Substitutions in a nanobody against an AraC family regulator

The starting design is a 122-residue nanobody modelled against an AraC family transcriptional regulator from Gracilibacillus; the target sequence may be just one domain of that protein.

Target: MKINLLTSIRTNNFNDDQMMEKIQSMWKEAYQSLEGKSDTVYGVYFDYASDFKGDYSIGVGIEDAEYGRIVIPDQSNYKVFKVASLEEEGILKTWQKIWRLEESGELERGYTVDFEKYLPSGEIEIHIALK

Starting nanobody: QVQLQESGGGLVQAGGSLRLSCAASGTISSINRMGWYRQAPGKEREFVATIRGEESTKYADSVKGRFTISRDNAKNTVYLQMNSLKPEDTAVYYCAVFFSFFYDPSSNSTYWGQGTQVTVSS

Residues are numbered sequentially along each chain, without an antibody numbering scheme. Structures and outcomes alike come from computation, and none has been measured in an experiment.

All three binding loops touch the target. CDR1 lies against the target's Trp27 and Tyr31. CDR2 makes backbone hydrogen bonds with target Pro120 and Ser121, while the nanobody's Lys58 forms a salt bridge with target Glu87. CDR3 reaches a hydrophobic pocket lined by the target's Ile23, Tyr45, Trp95 and Trp99. Each round modifies the working design, the best so far, and is compared with it.

Round 1. Isoleucine 28 to alanine and arginine 52 to glycine together make predicted affinity fall sharply. The nanobody's Ile28, in CDR1, has no steady target contact, whereas Arg52, in CDR2, hydrogen-bonds to the backbone of target Ser85 and rests against Gly122 and Ile124. The variant cannot be placed reliably on the target. Removing the long arginine side chain is the likelier cause, although the paired change cannot establish that.

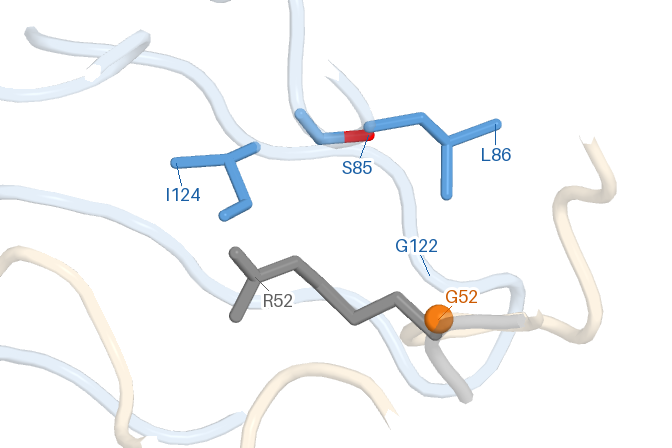
Arginine 52 to glycine, overlaid near target Ser85, Gly122 and Ile124, with the old side chain gray, the new one orange and target residues blue. Only one of the repeated predictions is pictured each time, with dashes for its possible hydrogen bonds; the text follows the consensus of the predictions, so the two can differ.

Round 2. With arginine 52 to tyrosine alone, predicted affinity again falls steeply. No dependable binding pose emerges, so new contacts cannot be described. Tyrosine is large and can donate a hydrogen bond, but its rigid ring probably cannot copy the way arginine lies along target Gly122 and Ile124 while reaching the Ser85 backbone. The starting nanobody remains the working design.

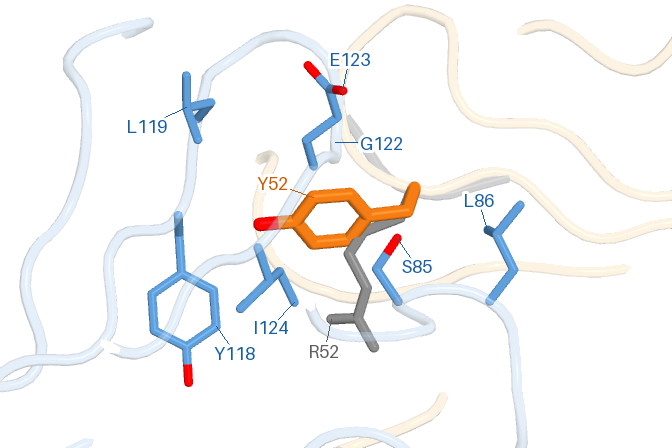
Arginine 52 to tyrosine, overlaid beside target Ser85, Leu86, Gly122 and Ile124.

Round 3. Phenylalanine 99 to isoleucine, paired with proline 105 to leucine, brings a large fall in predicted affinity. In the working design's CDR3, Phe99 meets target Tyr31 and Pro105 meets target Glu89 and Leu92. The variant has no trustworthy pose. Both replacements are hydrophobic, but one gives up a flat ring and the other a backbone constraint, and either loss could be responsible.

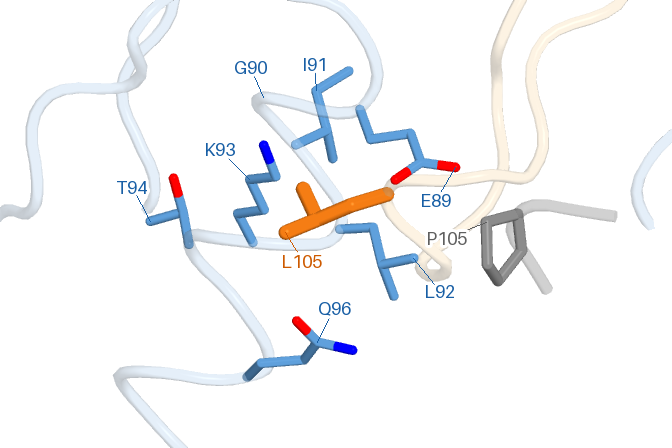
Proline 105 to leucine, overlaid near target Glu89, Ile91 and Leu92.

Round 4. Phenylalanine 102 to glycine comes with tyrosine 103 to phenylalanine, and predicted affinity rises. Previously, the nanobody's Phe102 filled the pocket of target Ile23, Tyr45, Trp95 and Trp99, while Tyr103 lay against Met19, Met20 and Ile23 and hydrogen-bonded to the Met20 backbone. Now Phe103 takes over much of the pocket, contacting Asn13, Ile23, Tyr45 and Trp95, and the Gly102 backbone hydrogen-bonds to target Tyr118. Nanobody Phe101 also gains Tyr118, and Ser107 settles against target Gln24, though CDR1 loses some contact with target Trp27 and Tyr31. Glycine may let the loop rearrange so that a ring without a hydroxyl enters the hydrophobic site. The credit belongs to the pair, and both enter the working design.

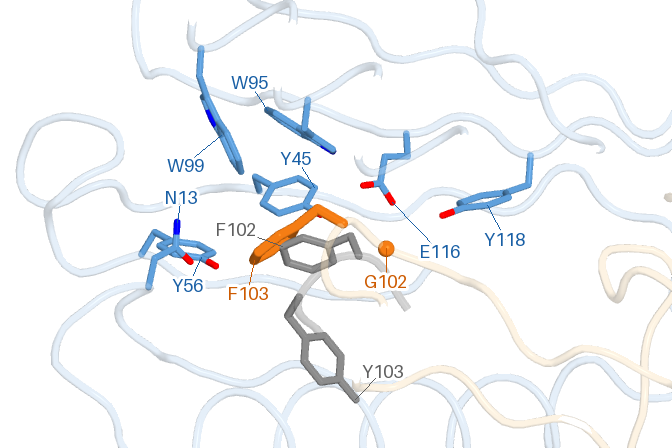
Phenylalanine 102 to glycine and tyrosine 103 to phenylalanine, overlaid among target Tyr45, Trp95, Trp99 and Tyr118.

Round 5. On changing threonine 27 to tryptophan, predicted affinity falls. The nanobody's Thr27 touches target Tyr31 and Gln32; the tryptophan covers Tyr31, Leu34 and Glu35 and adds a backbone hydrogen bond to Tyr31. Nanobody Ser29 and Asn32 also gain hydrogen bonds to that tyrosine, but Phe101 loses target Tyr118. The bulky ring may shift the nanobody toward this helix at the expense of CDR3. Thr27 stays.

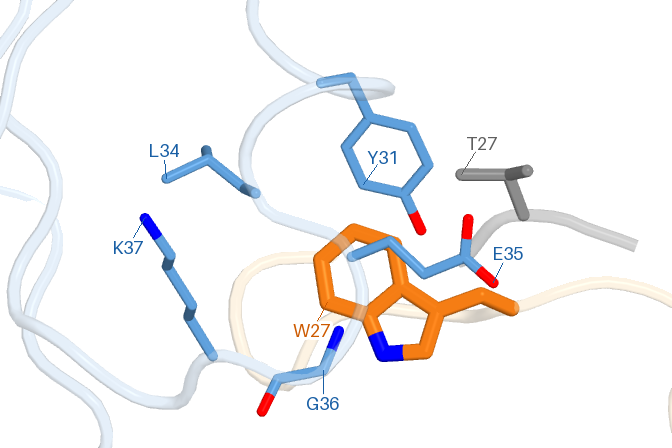
Threonine 27 to tryptophan, overlaid beside target Tyr31, Leu34 and Glu35.

Round 6. After phenylalanine 99 to leucine and phenylalanine 101 to alanine, predicted affinity falls a long way. The working design's Phe99 contacts target Tyr31, and Phe101 sits among target Trp27, Tyr31 and Tyr118. Without these rings the model finds no convincing placement, suggesting that this aromatic patch favors aromatic partners. Phe99 has now been replaced in two heavily penalized variants, but never alone, so its own share is unknown.

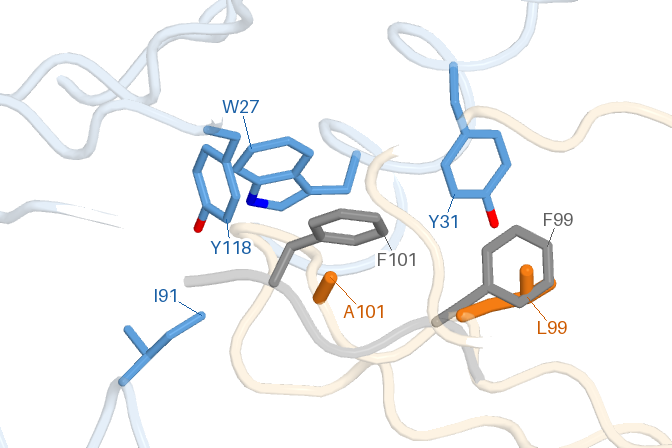
Phenylalanine 99 to leucine and phenylalanine 101 to alanine, overlaid near target Trp27, Tyr31 and Tyr118.

Round 7. Isoleucine 51 to aspartate, with glutamate 55 to aspartate, gives a steep fall in predicted affinity. In CDR2, Ile51 only grazes target Leu86, and Glu55 bonds to target Ser121 backbone to backbone. The variant's pose is too uncertain to read, and the old contacts do not explain the loss. Isoleucine at this position usually faces the nanobody's core, so a charge there might disturb the base of the loop.

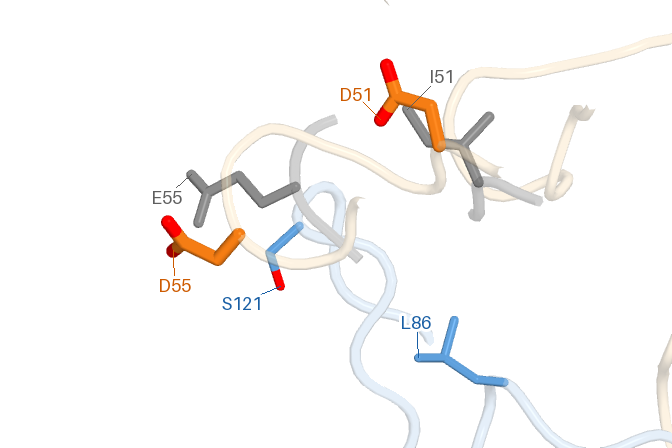
Isoleucine 51 to aspartate and glutamate 55 to aspartate, with target Leu86 and Ser121.

Round 8. Glycine 26 to asparagine and serine 30 to glutamine leave predicted affinity about level. Both lie at the edge of the interface, with Gly26 brushing target Glu35 and Ser30 brushing target Lys37 and Ser38. Asn26 finds no steady partner, while Gln30 hydrogen-bonds to the backbone of target Asp39. CDR1 picks up further contacts, but CDR3 gives up packing on target Tyr118 and Gln24, so gains and losses may cancel. Neither substitution is kept.

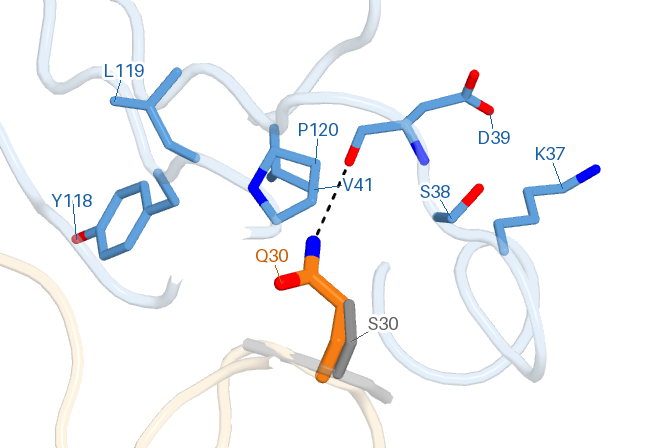
Serine 30 to glutamine near target Lys37, Ser38 and Asp39.

Round 9. Serine 56 to alanine makes no appreciable difference to predicted affinity. The nanobody's serine hydroxyl had hydrogen-bonded to the backbone of target Ser121. Alanine loses that bond but preserves both the backbone pairing with Ser121 and the packing against Leu86 and Gly122. The hydroxyl therefore appears dispensable, though the working design retains it.

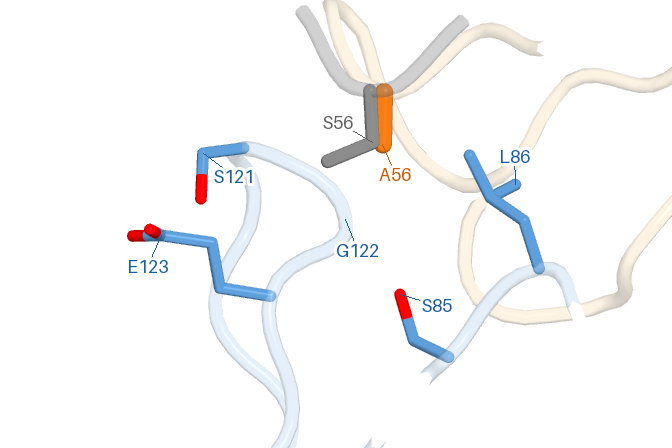
Serine 56 to alanine beside target Leu86, Ser121 and Gly122.

Round 10. When serine 29 to asparagine accompanies serine 56 to alanine, predicted affinity holds steady. Ala56 behaves as before. In CDR1, Ser29 rests against target Leu34, and the asparagine instead hydrogen-bonds to that residue's backbone. An exposed hydrogen bond may gain little because it replaces bonds to water. Both serines stay.

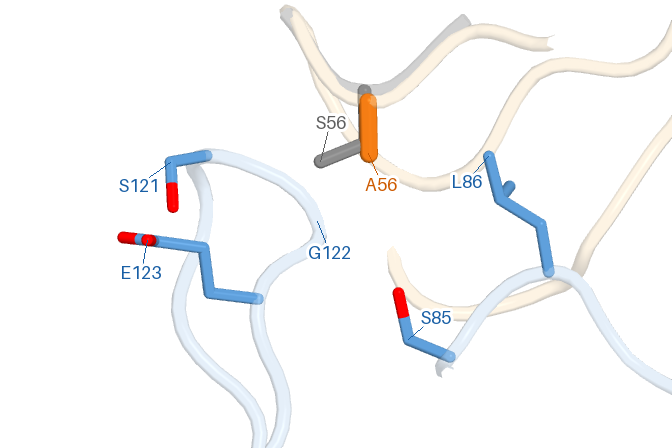
Serine 56 to alanine, shown with target Ser85, Leu86, Ser121 and Gly122.

Round 11. Phenylalanine 103 to proline and serine 107 to aspartate yield roughly unchanged predicted affinity. The nanobody's Phe103 had contacted target Asn13, Ile23, Tyr45 and Trp95, whereas proline only skims Met20, Tyr45 and Leu92. Position 107 trades its packing and backbone hydrogen bond with target Gln24 for a place near the like-charged Glu88. Both changes look unfavorable, so the contacts do not account for the result. One substitution might mask the other's cost, and neither is adopted.

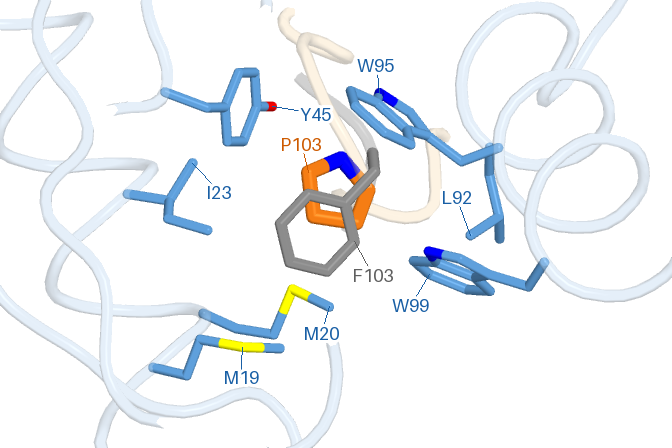
Phenylalanine 103 to proline among target Met20, Ile23, Tyr45, Leu92 and Trp95.

Round 12. With serine 107 to glutamate by itself, predicted affinity rises. Like the aspartate, Glu107 gives up the serine's contacts with target Gln24 and lies near target Glu88, which should be repulsive. However, nanobody Asp104 now packs against Gln24 and hydrogen-bonds to it, and Phe103 adds contact with target Met20. The benefit is probably indirect, through a reseating of CDR3. Glu107 joins the working design.

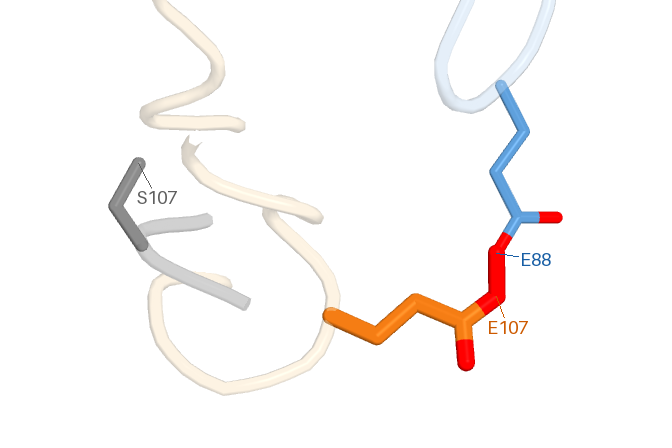
Serine 107 to glutamate, overlaid near target Glu88.

Round 13. Proline 105 to tyrosine makes predicted affinity fall heavily. The nanobody's Pro105 now sits against target Met20; the tyrosine contacts Glu89 and Leu92 instead, and Phe103 loses target Ile23 and Tyr45. Together with the leucine variant in round 3, this suggests that proline's compact, constrained ring holds CDR3 in shape. Pro105 is retained.

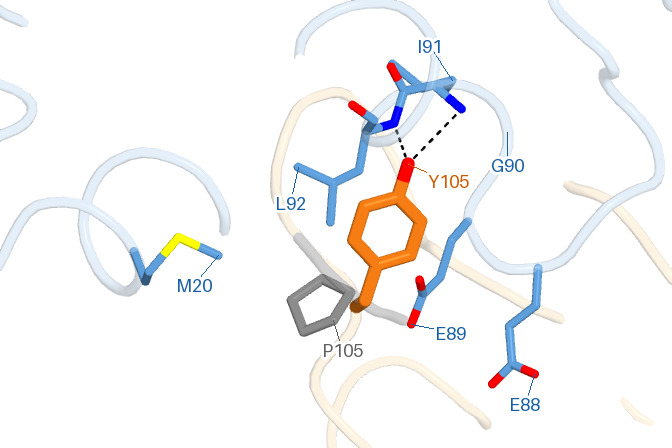
Proline 105 to tyrosine near target Met20, Glu89 and Leu92.

Round 14. For serine 29 to leucine, predicted affinity rises. The nanobody's Ser29 touches target Tyr31 in the current pose, and leucine spans both Tyr31 and Leu34, while nearby Thr27 moves from target Gln32 to Glu35. Since asparagine brought no gain here, covering the nonpolar face of this helix seems more useful than adding a hydrogen bond. Leu29 is carried forward.

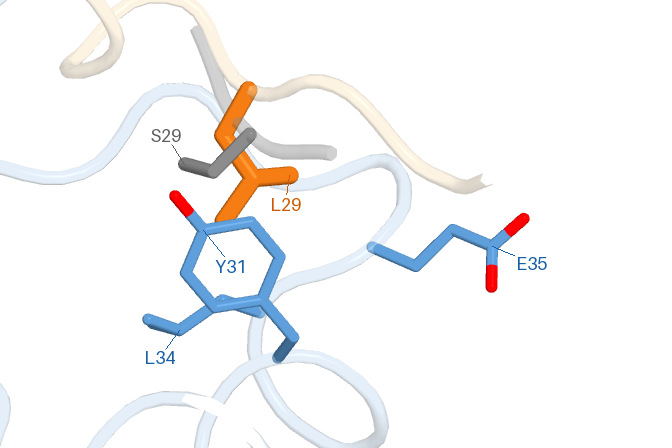
Serine 29 to leucine beside target Tyr31, Leu34 and Glu35.

Round 15. Threonine 27 to glutamine is combined with leucine 29 to serine, and predicted affinity falls. Gln27 touches target Gln32 in place of Tyr31 and Glu35, while Ser29 loses Leu34 and scarcely reaches Tyr31. Nanobody Ser109 also loses a hydrogen bond to target Gln24. Undoing the previous round's gain could explain the fall, so the glutamine's own effect is unresolved. Neither substitution is kept.

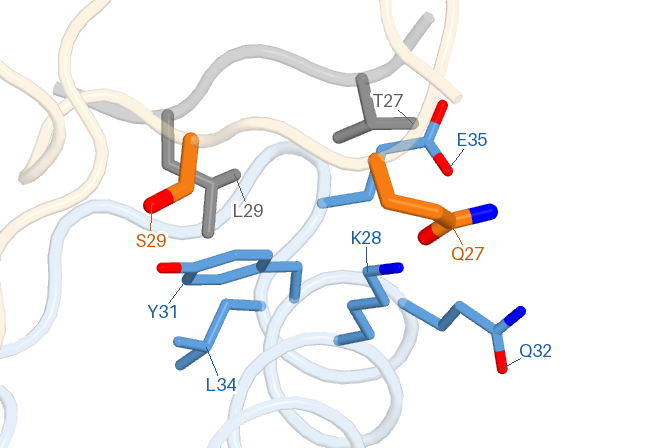
Threonine 27 to glutamine and leucine 29 to serine, near target Tyr31, Gln32, Leu34 and Glu35.

The best design overall comes from round 14 and carries Leu29, Gly102, Phe103 and Glu107. Its interface is modelled with confidence, and its predicted affinity is far above that of the start.

Final nanobody: QVQLQESGGGLVQAGGSLRLSCAASGTILSINRMGWYRQAPGKEREFVATIRGEESTKYADSVKGRFTISRDNAKNTVYLQMNSLKPEDTAVYYCAVFFSFGFDPSENSTYWGQGTQVTVSS

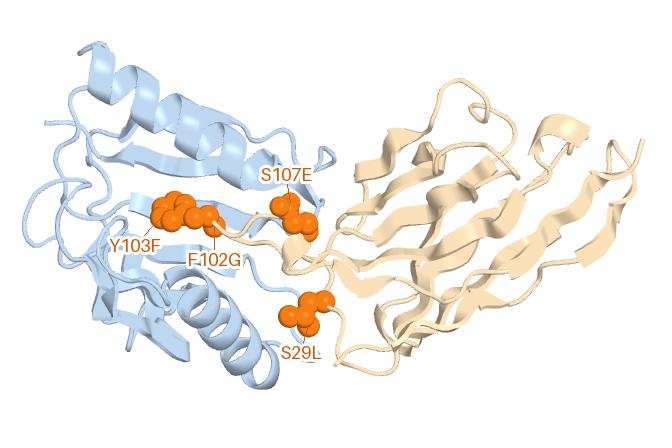
The final complex, with the target pale blue, the nanobody pale orange and the side chains that differ from the start as orange spheres.

Against this target, the predictions favor hydrophobic coverage supported by well-shaped loops. In CDR3, they favor rings at nanobody positions 99 and 101 against target Trp27, Tyr31 and Tyr118, and Gly102 with Phe103 at the Ile23, Tyr45, Trp95 and Trp99 pocket, although Pro103 is tolerated alongside Asp107. Pro105 is preferred against target Met20, and Glu107 apparently helps Asp104 meet target Gln24. In CDR1, they favor a small threonine at 27 and a nonpolar leucine at 29 over target Tyr31 and Leu34. In CDR2, they favor Arg52 reaching target Ser85, beside the backbone pairing with Pro120 and Ser121, with either serine or alanine at 56.

The changes to avoid, on these predictions, are replacing Arg52 or Pro105, putting tryptophan at 27, removing the rings at 99 and 101 together, and placing aspartates at 51 and 55 together. Extra hydrogen bonds at the edge of the interface bring no predicted gain.